Target, Immunity protein 50 from Paenibacillaceae: MIKTPELYELEYLFECEAEFIDEGIPWQYTTVSFKIARGNLRAEFDLKEASNCGQIRLYLEEEEINKFYIENILNLTIKRINDLESLVIEFDKENFVIPLELQTKPTIKIRWGTSLDLQR

Starting design, an 80-residue minibinder: SLTAEELADLIYERMPWLGDFLAKQATGDDGLDGPPPTESEFRDIMADFLDYVREQGIEFSDDVKQAAIDILTEEFRRLQ

Modelled complex:
């Protein structure tokens, strides 16, 4: 099971209450979602903690412009540096991706990509 | 002491959400774009789930735990 911040910490980061796809199932075993809007952008983070997977969606003026399905999540952390606050998703290093960073404060930014250290 | 079948029956009785959870695992009806878990991944999830059940005060041996995982895995397979 991955290491996850407390729900209230994620709710603060996204400035919203967590949403559960199934309220009758313990949240770790179903999908929990967090949403944040800044102007005409809205980001949504969906997490299925028991399965170490999730997804990130971006909407521009309510049109979905980006969707990432992500697997092999190792842990989630909240990064706070100066006035910047981000969700950082770390993956098992054998997946050859850098950590995914979703900044929620003061503006929405996403940084993700492959590792350039691919050899053999 | 509980058999694996008695444990599974008790869990179904005490945790009425279990059937819906199993069906959603088997079909991937979870709001995500990814595939359903593999049988190996499902068994790992069930192992963690049965540890949670034990923490709720239901006693069973590790042998019963493994047999119950087999039962739940058969249901997972049937639902796919």
């Amino acid at each position: 099971m991955i290491k996850t911040p407390e729900l209230y910490e994620l709710e603060y980061l996204f400035e919203c209450e967590a949403e559960f796809i199934d309220e009758g199932i313990p949240w770790q075993y179903t999908t929990v979602s967090f949403k944040i809007a800044r102007g005409n952008l809205r980001a949504e983070f969906d997490l299925k903690e028991a399965s170490n997977c999730g997804q990130i969606r971006l909407y521009l003026e309510e049109e979905e412009i980006n969707k990432f399905y992500i697997e092999n999540i190792l842990n989630l952390t909240i990064k706070r540096i100066n006035d910047l606050e981000s969700l950082v998703i770390e993956f098992d290093k054998e997946n050859f991706v850098i950590p995914l960073e979703l900044q929620t404060k003061p503006t929405i930014k996403i940084r993700w990509g492959t590792s350039l250290d691919l050899q053999r | 002491s509980l058999t694996a079948e008695e444990l599974a029956d008790l869990i179904y009785e005490r945790m009425p959400w279990l059937g819906d959870f199993l069906a959603k695992q088997a079909t991937g009806d979870d709001g995500l774009d990814g595939p359903p878990p593999t049988e190996s991944e499902f068994r790992d999830i069930m192992a963690d789930f049965l540890d949670y059940v034990r923490e709720q005060g239901i006693e069973f041996s590790d042998d019963v735990k493994q047999a119950a995982i087999d039962i739940l895995t058969e249901e997972f397979r049937r639902l796919q």

The site on the target combines a loop bearing Asp22, Gly24, Ile25, Pro26 and Tyr29, a helical turn at Ala50 and Ser51, and strands presenting Thr31, Lys48, Gln55, Lys67 and Tyr69. The binder meets it with helix 2, helix 3 and the loop between them.

The structures and the effects on binding all come from computation, not measurement. Each variant makes one substitution in the reference, meaning the best binder so far, initially the starting design.

## Asp20Arg

Carrying Asp20Arg, the modelled complex appears more stable than the reference. Asp20, on binder helix 2, sits near another negative charge, the target's Asp22. Arginine forms a salt bridge with that residue, hydrogen-bonds to the target's Gly24 backbone and lies against its Ile25. Exchanging repulsion for attraction plausibly explains the gain, even though binder Lys24 loses its own bridge to target Asp22. Arg20 is carried forward.

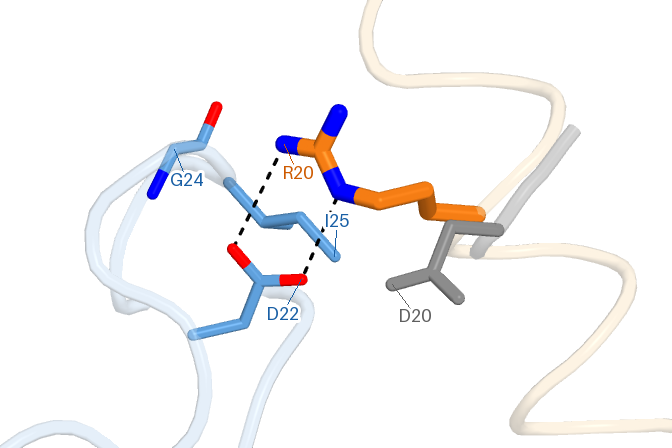
Asp20Arg, with the old side chain in gray, the new one in orange, and target Asp22, Gly24 and Ile25 in blue. The close-ups each come from a single predicted structure, whose polar contacts are dashed; the text follows the consensus of the predictions, so the two can differ.

## Gly34Trp

Against the reference, the Gly34Trp variant ties on predicted affinity. The binder's loop glycine only grazes target Tyr69, whereas tryptophan spreads over the target strands from Asp46 to Lys48 and Cys53 to Gln55. However, binder Asp30 and Gly31 lose their backbone hydrogen bonds to target Thr31 and Gln55, which may cancel the benefit. Gly34 stays.

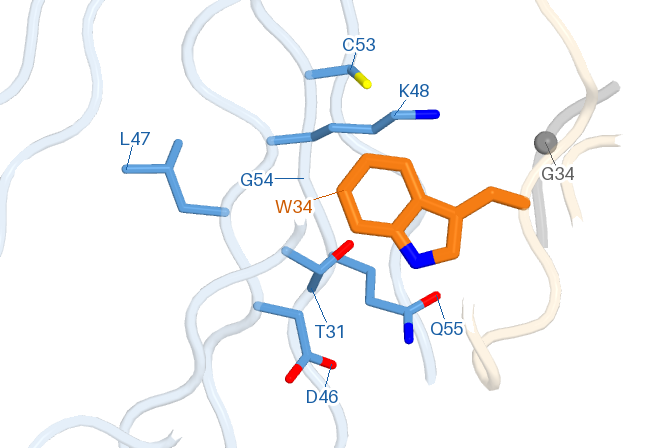
Gly34Trp with target Thr31, Asp46 to Lys48, and Cys53 to Gln55.

## Gln25Glu

The Gln25Glu variant, modelled with the target, is seemingly a much stronger binder. On helix 2, glutamine's hydrogen bond to target Lys48 becomes a salt bridge, and binder Lys24 regains its bridge to target Asp22. Glutamate has nearly the same shape as glutamine, so charge is the likely cause. Glu25 joins Arg20 in the reference.

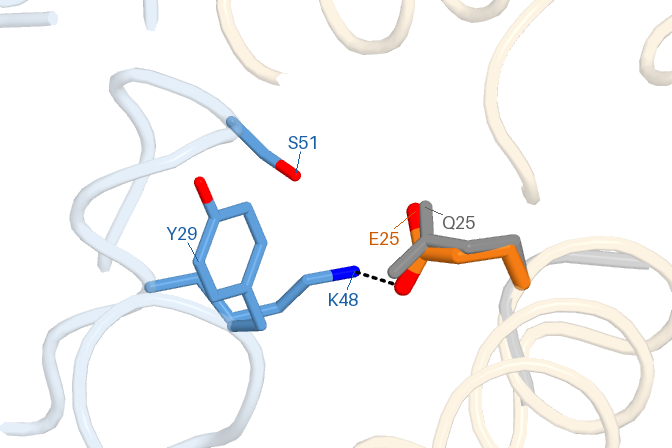
Gln25Glu with target Tyr29, Lys48 and Ser51.

## Phe49Tyr

In silico, Phe49Tyr should lower affinity sharply. Either ring on binder helix 3 rests against target Tyr29, so the contacts don't explain the drop. One possibility is that the added hydroxyl is buried without a hydrogen-bonding partner. Phe49 stays.

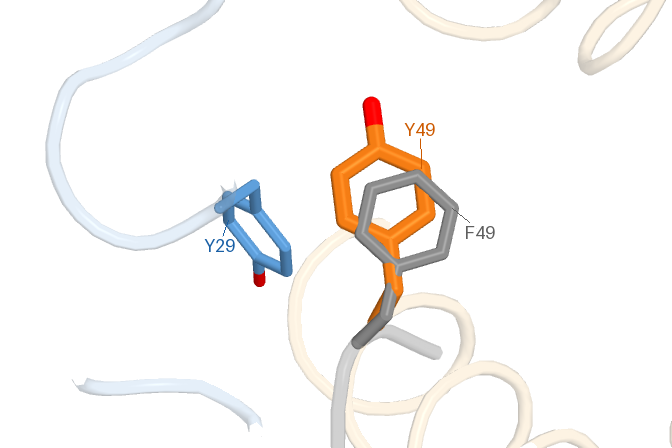
Phe49Tyr beside target Tyr29.

## Asp30Glu

Asp30Glu is predicted to be about neutral for binding. In the binder loop, the longer glutamate adds hydrogen bonds to target Thr30 and Thr31, but gives up the salt bridge to target Lys48 while still touching it. This looks like an even trade, and the reference keeps Asp30.

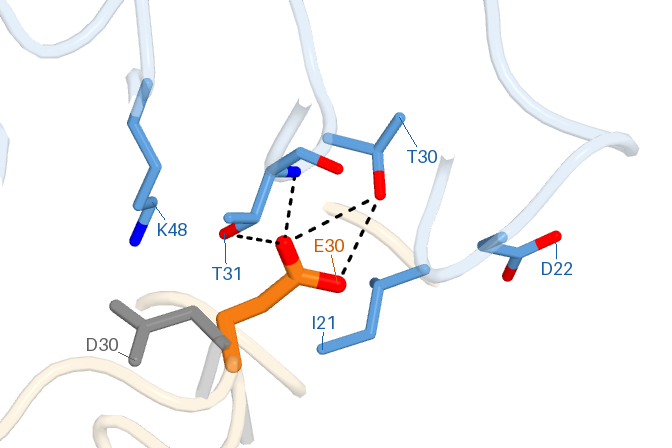
Asp30Glu with target Thr30, Thr31 and Lys48.

## Phe21Leu

With Phe21Leu, the computed complex appears less stable than the reference. Leucine still reaches target Tyr29 from helix 2, but binder Trp17 loses that tyrosine and picks up target Gly24, and the bridge from binder Lys24 to target Asp22 disappears. The larger, flat phenylalanine may help position its neighbours, and it is retained.

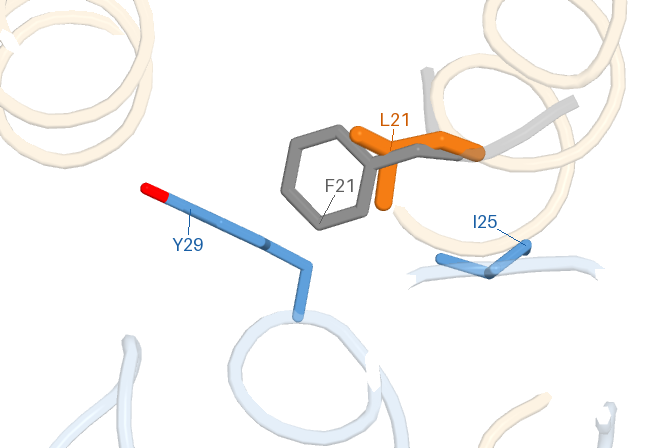
Phe21Leu with target Ile25 and Tyr29.

## Lys24Tyr

The Lys24Tyr variant beats the reference on predicted affinity. Both side chains lie against target Asp22 and Ile25 from helix 2, but tyrosine replaces the salt bridge to the aspartate with a hydrogen bond. Elsewhere, binder Phe21, Pro35 and Tyr52 gain contacts with target Ala50, Tyr69 and Tyr29, respectively. With binder Arg20 already supplying a positive charge, a ring with a polar tip may suit this partly hydrophobic patch better. Tyr24 is carried forward.

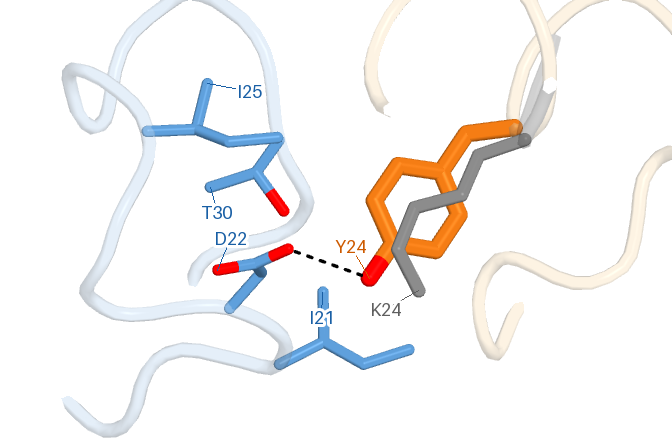
Lys24Tyr with target Ile21, Asp22, Ile25 and Thr30.

## Glu41Gln

Modelled in the complex, the Glu41Gln variant seems no different as a binder. Glu41 on binder helix 3 lies near the like-charged target Glu71, which the neutral glutamine only brushes. The repulsion may be weak to begin with, perhaps screened by water. Glu41 stays.

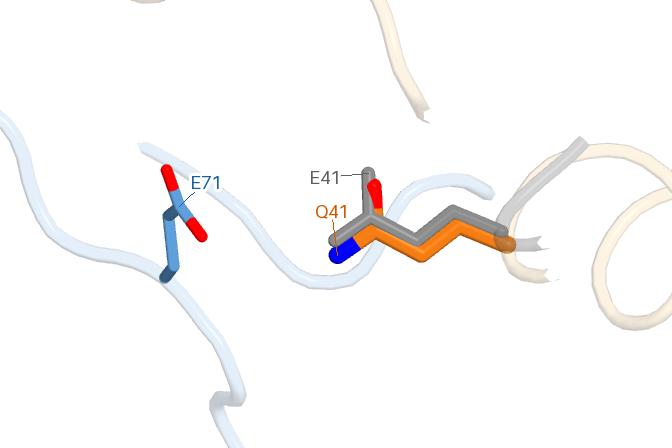
Glu41Gln beside target Glu71.

## Ser61Asp

By computation, Ser61Asp should leave affinity about where it is. Neither residue at this binder loop position makes lasting contact with the target, so the new charge has no evident partner there. The reference is unchanged.

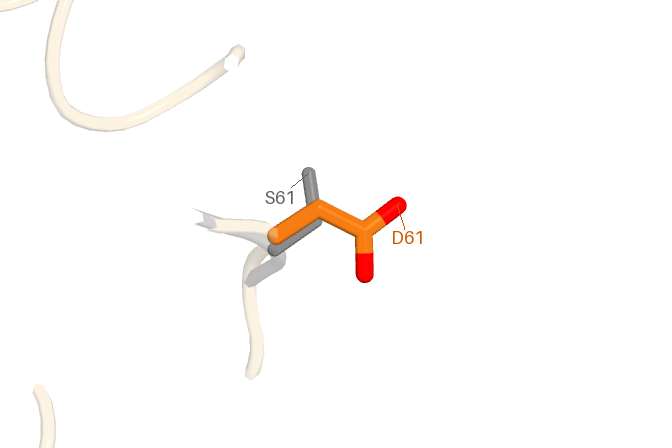
Ser61Asp, with no target residue near enough to show.

## Glu25Lys

Glu25Lys is expected to be highly detrimental to binding. In the reference, Glu25 pairs with target Lys48 and hydrogen-bonds to target Ser51. With lysine, the binder cannot be placed reliably on the target, so its contacts are unknown. Repulsion between the two lysines is a reasonable inference, and Glu25 stays.

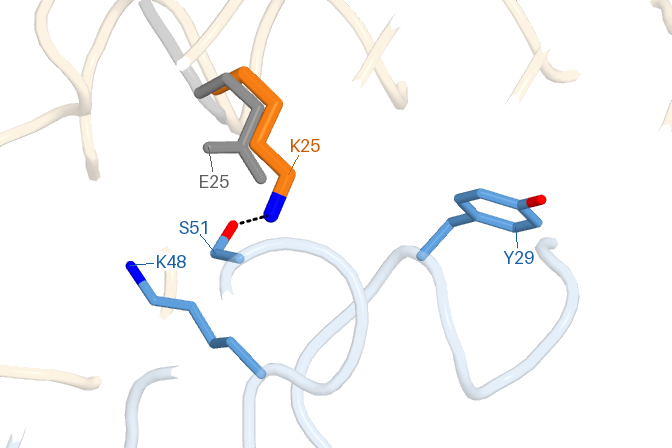
Glu25Lys with target Tyr29, Lys48 and Ser51.

## Trp17Met

Carrying Trp17Met, the modelled complex appears far less stable than the reference. Methionine on helix 2 touches the same target residues as tryptophan: Ile25, Pro26 and Tyr29. Binder Arg20 now rests on target Gly24 without hydrogen-bonding to its backbone. A thin, flexible chain probably covers this loop less well than a broad, rigid ring. Trp17 is kept.

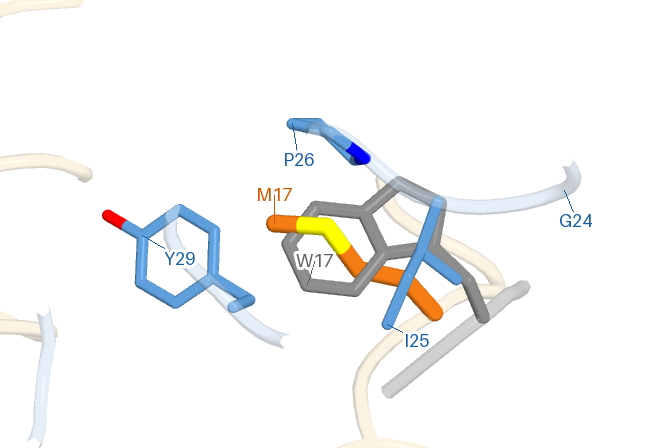
Trp17Met with target Gly24, Ile25, Pro26 and Tyr29.

## Phe49Lys

Against the reference, the Phe49Lys variant loses heavily on predicted affinity. The ring that meets target Tyr29 is gone, and no trustworthy binding arrangement emerges. Taken with Phe49Tyr, this suggests that the position tolerates polar groups poorly. Phe49 remains.

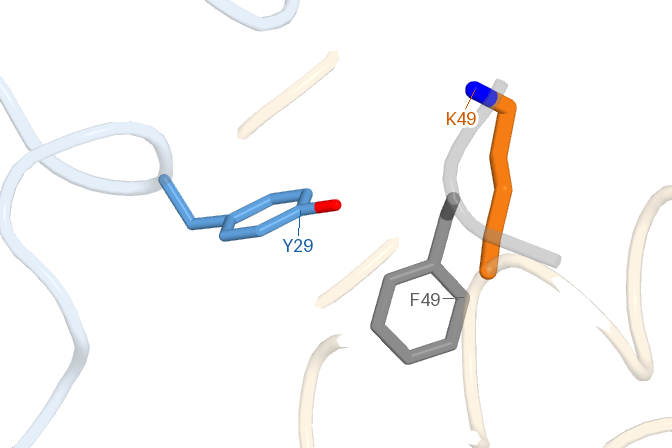
Phe49Lys beside target Tyr29.

## Tyr52Phe

The Tyr52Phe variant, as modelled, seems to bind about as well as the reference. Either ring on helix 3 contacts target Tyr29, so the hydroxyl looks dispensable. Binder Pro35 loses contact with target Tyr69 and binder Glu41 is no longer close to target Glu71, with no clear net effect. Tyr52 stays.

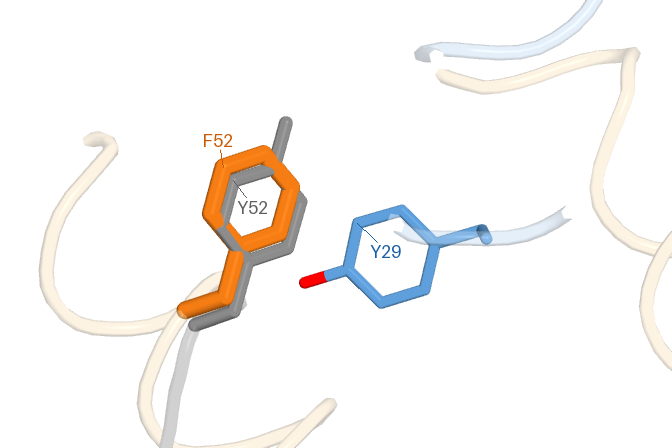
Tyr52Phe beside target Tyr29.

## Trp17Val

In silico, Trp17Val should reduce affinity greatly. Valine still touches target Ile25, Pro26 and Tyr29, though binder Tyr52 loses its contact with that tyrosine. As with methionine, reaching the same residues probably falls short of burying them under a large ring. The reference keeps Trp17.

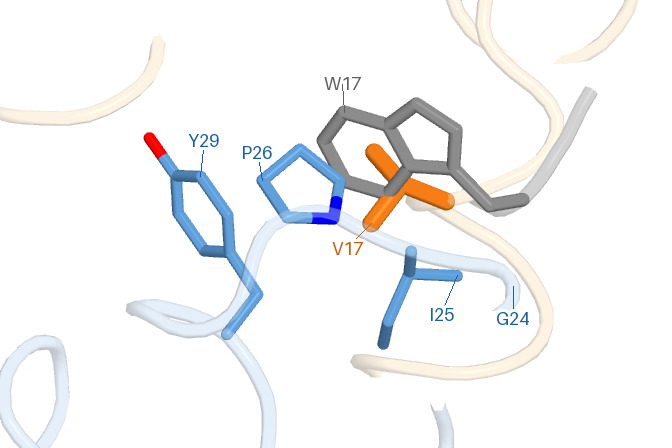
Trp17Val with target Gly24, Ile25, Pro26 and Tyr29.

## Glu25Gln

Relative to the reference, Glu25Gln is predicted to harm binding. Returning to glutamine preserves the hydrogen bond to target Ser51 but removes the salt bridge to target Lys48. Binder Phe21 also loses target Ala50, and binder Leu32 shifts its contacts on the strands. The result again points to the negative charge, so Glu25 stays.

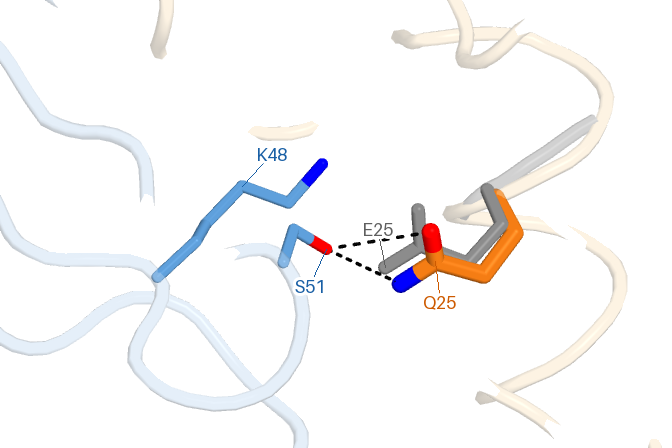
Glu25Gln with target Lys48 and Ser51.

## Ile45Leu

With Ile45Leu, the computed complex appears as stable as the reference. On helix 3, isoleucine touches target Ser51, while leucine touches the adjacent Ala50. Binder Trp17 loses target Tyr29, and binder Arg20 loses its hydrogen bond to target Gly24 and its contact with target Ile25. The contacts don't reveal why these losses cost so little. Ile45 is retained.

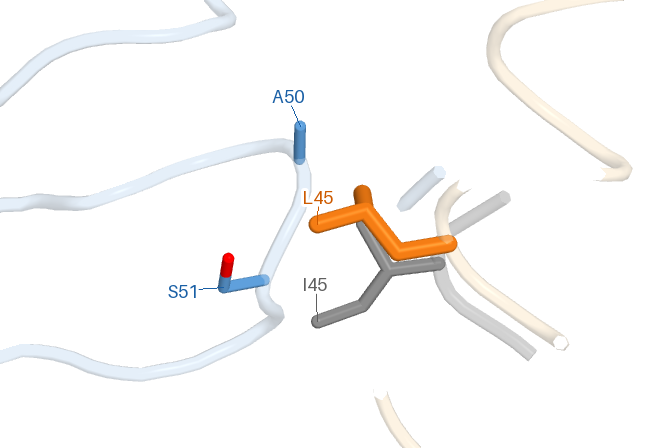
Ile45Leu with target Ala50 and Ser51.

## Val64Leu

The Val64Leu variant ties with the reference on predicted affinity. Neither side chain on binder helix 4 engages the target consistently, which fits the lack of effect. Val64 stays.

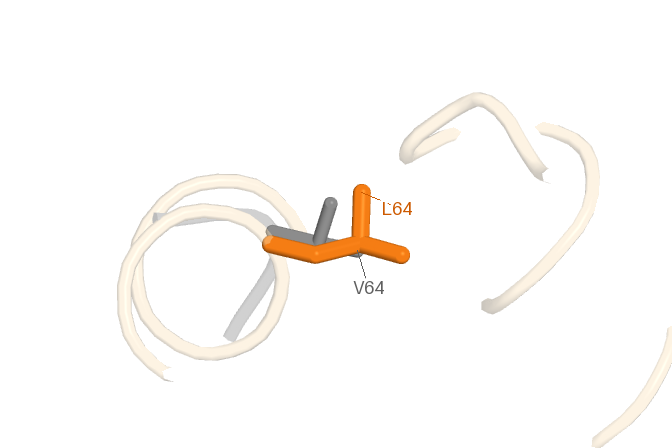
Val64Leu, with no target residue near enough to show.

## What the target wants

The best design carries Asp20Arg, Lys24Tyr and Gln25Glu, and is predicted to bind far better than the start, with a confidently modelled interface.

Its sequence: SLTAEELADLIYERMPWLGRFLAYEATGDDGLDGPPPTESEFRDIMADFLDYVREQGIEFSDDVKQAAIDILTEEFRRLQ

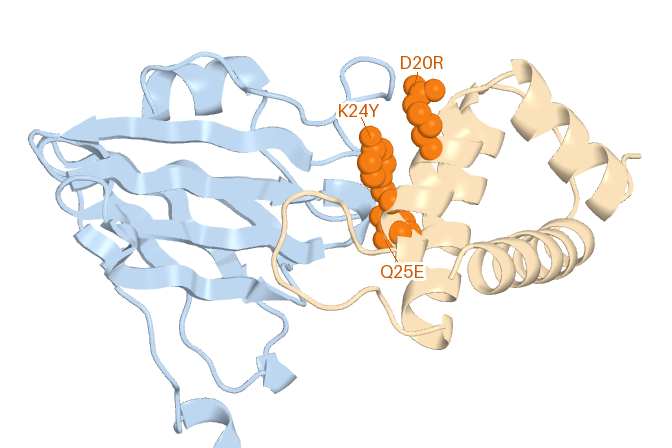
The whole final complex, with the target in pale blue, the binder in pale orange, and side chains that differ from the start as orange spheres.

The predictions favor complementary charges on binder helix 2: glutamate at 25 facing target Lys48, and arginine at 20 facing target Asp22. Alongside that arginine, they prefer tyrosine to lysine at 24. They also favor aromatic binder residues around target Ile25, Pro26 and Tyr29, namely tryptophan at 17 and phenylalanine at 21 and 49.

In the binder loop, Asp30 and Asp33 pair with target Lys48 and Lys67, Gly31 makes a backbone hydrogen bond to target Gln55, and Leu32 lies across the strands. Of these, only position 30 is varied, and it accepts either acid. The substitutions tried at binder positions 34, 41, 45, 52, 61 and 64 also make little predicted difference, even where they add contacts.

The changes to avoid, as modelled, are smaller aliphatic side chains at binder positions 17 and 21, a hydroxyl or positive charge at 49, and removing or, worse, reversing the negative charge at 25.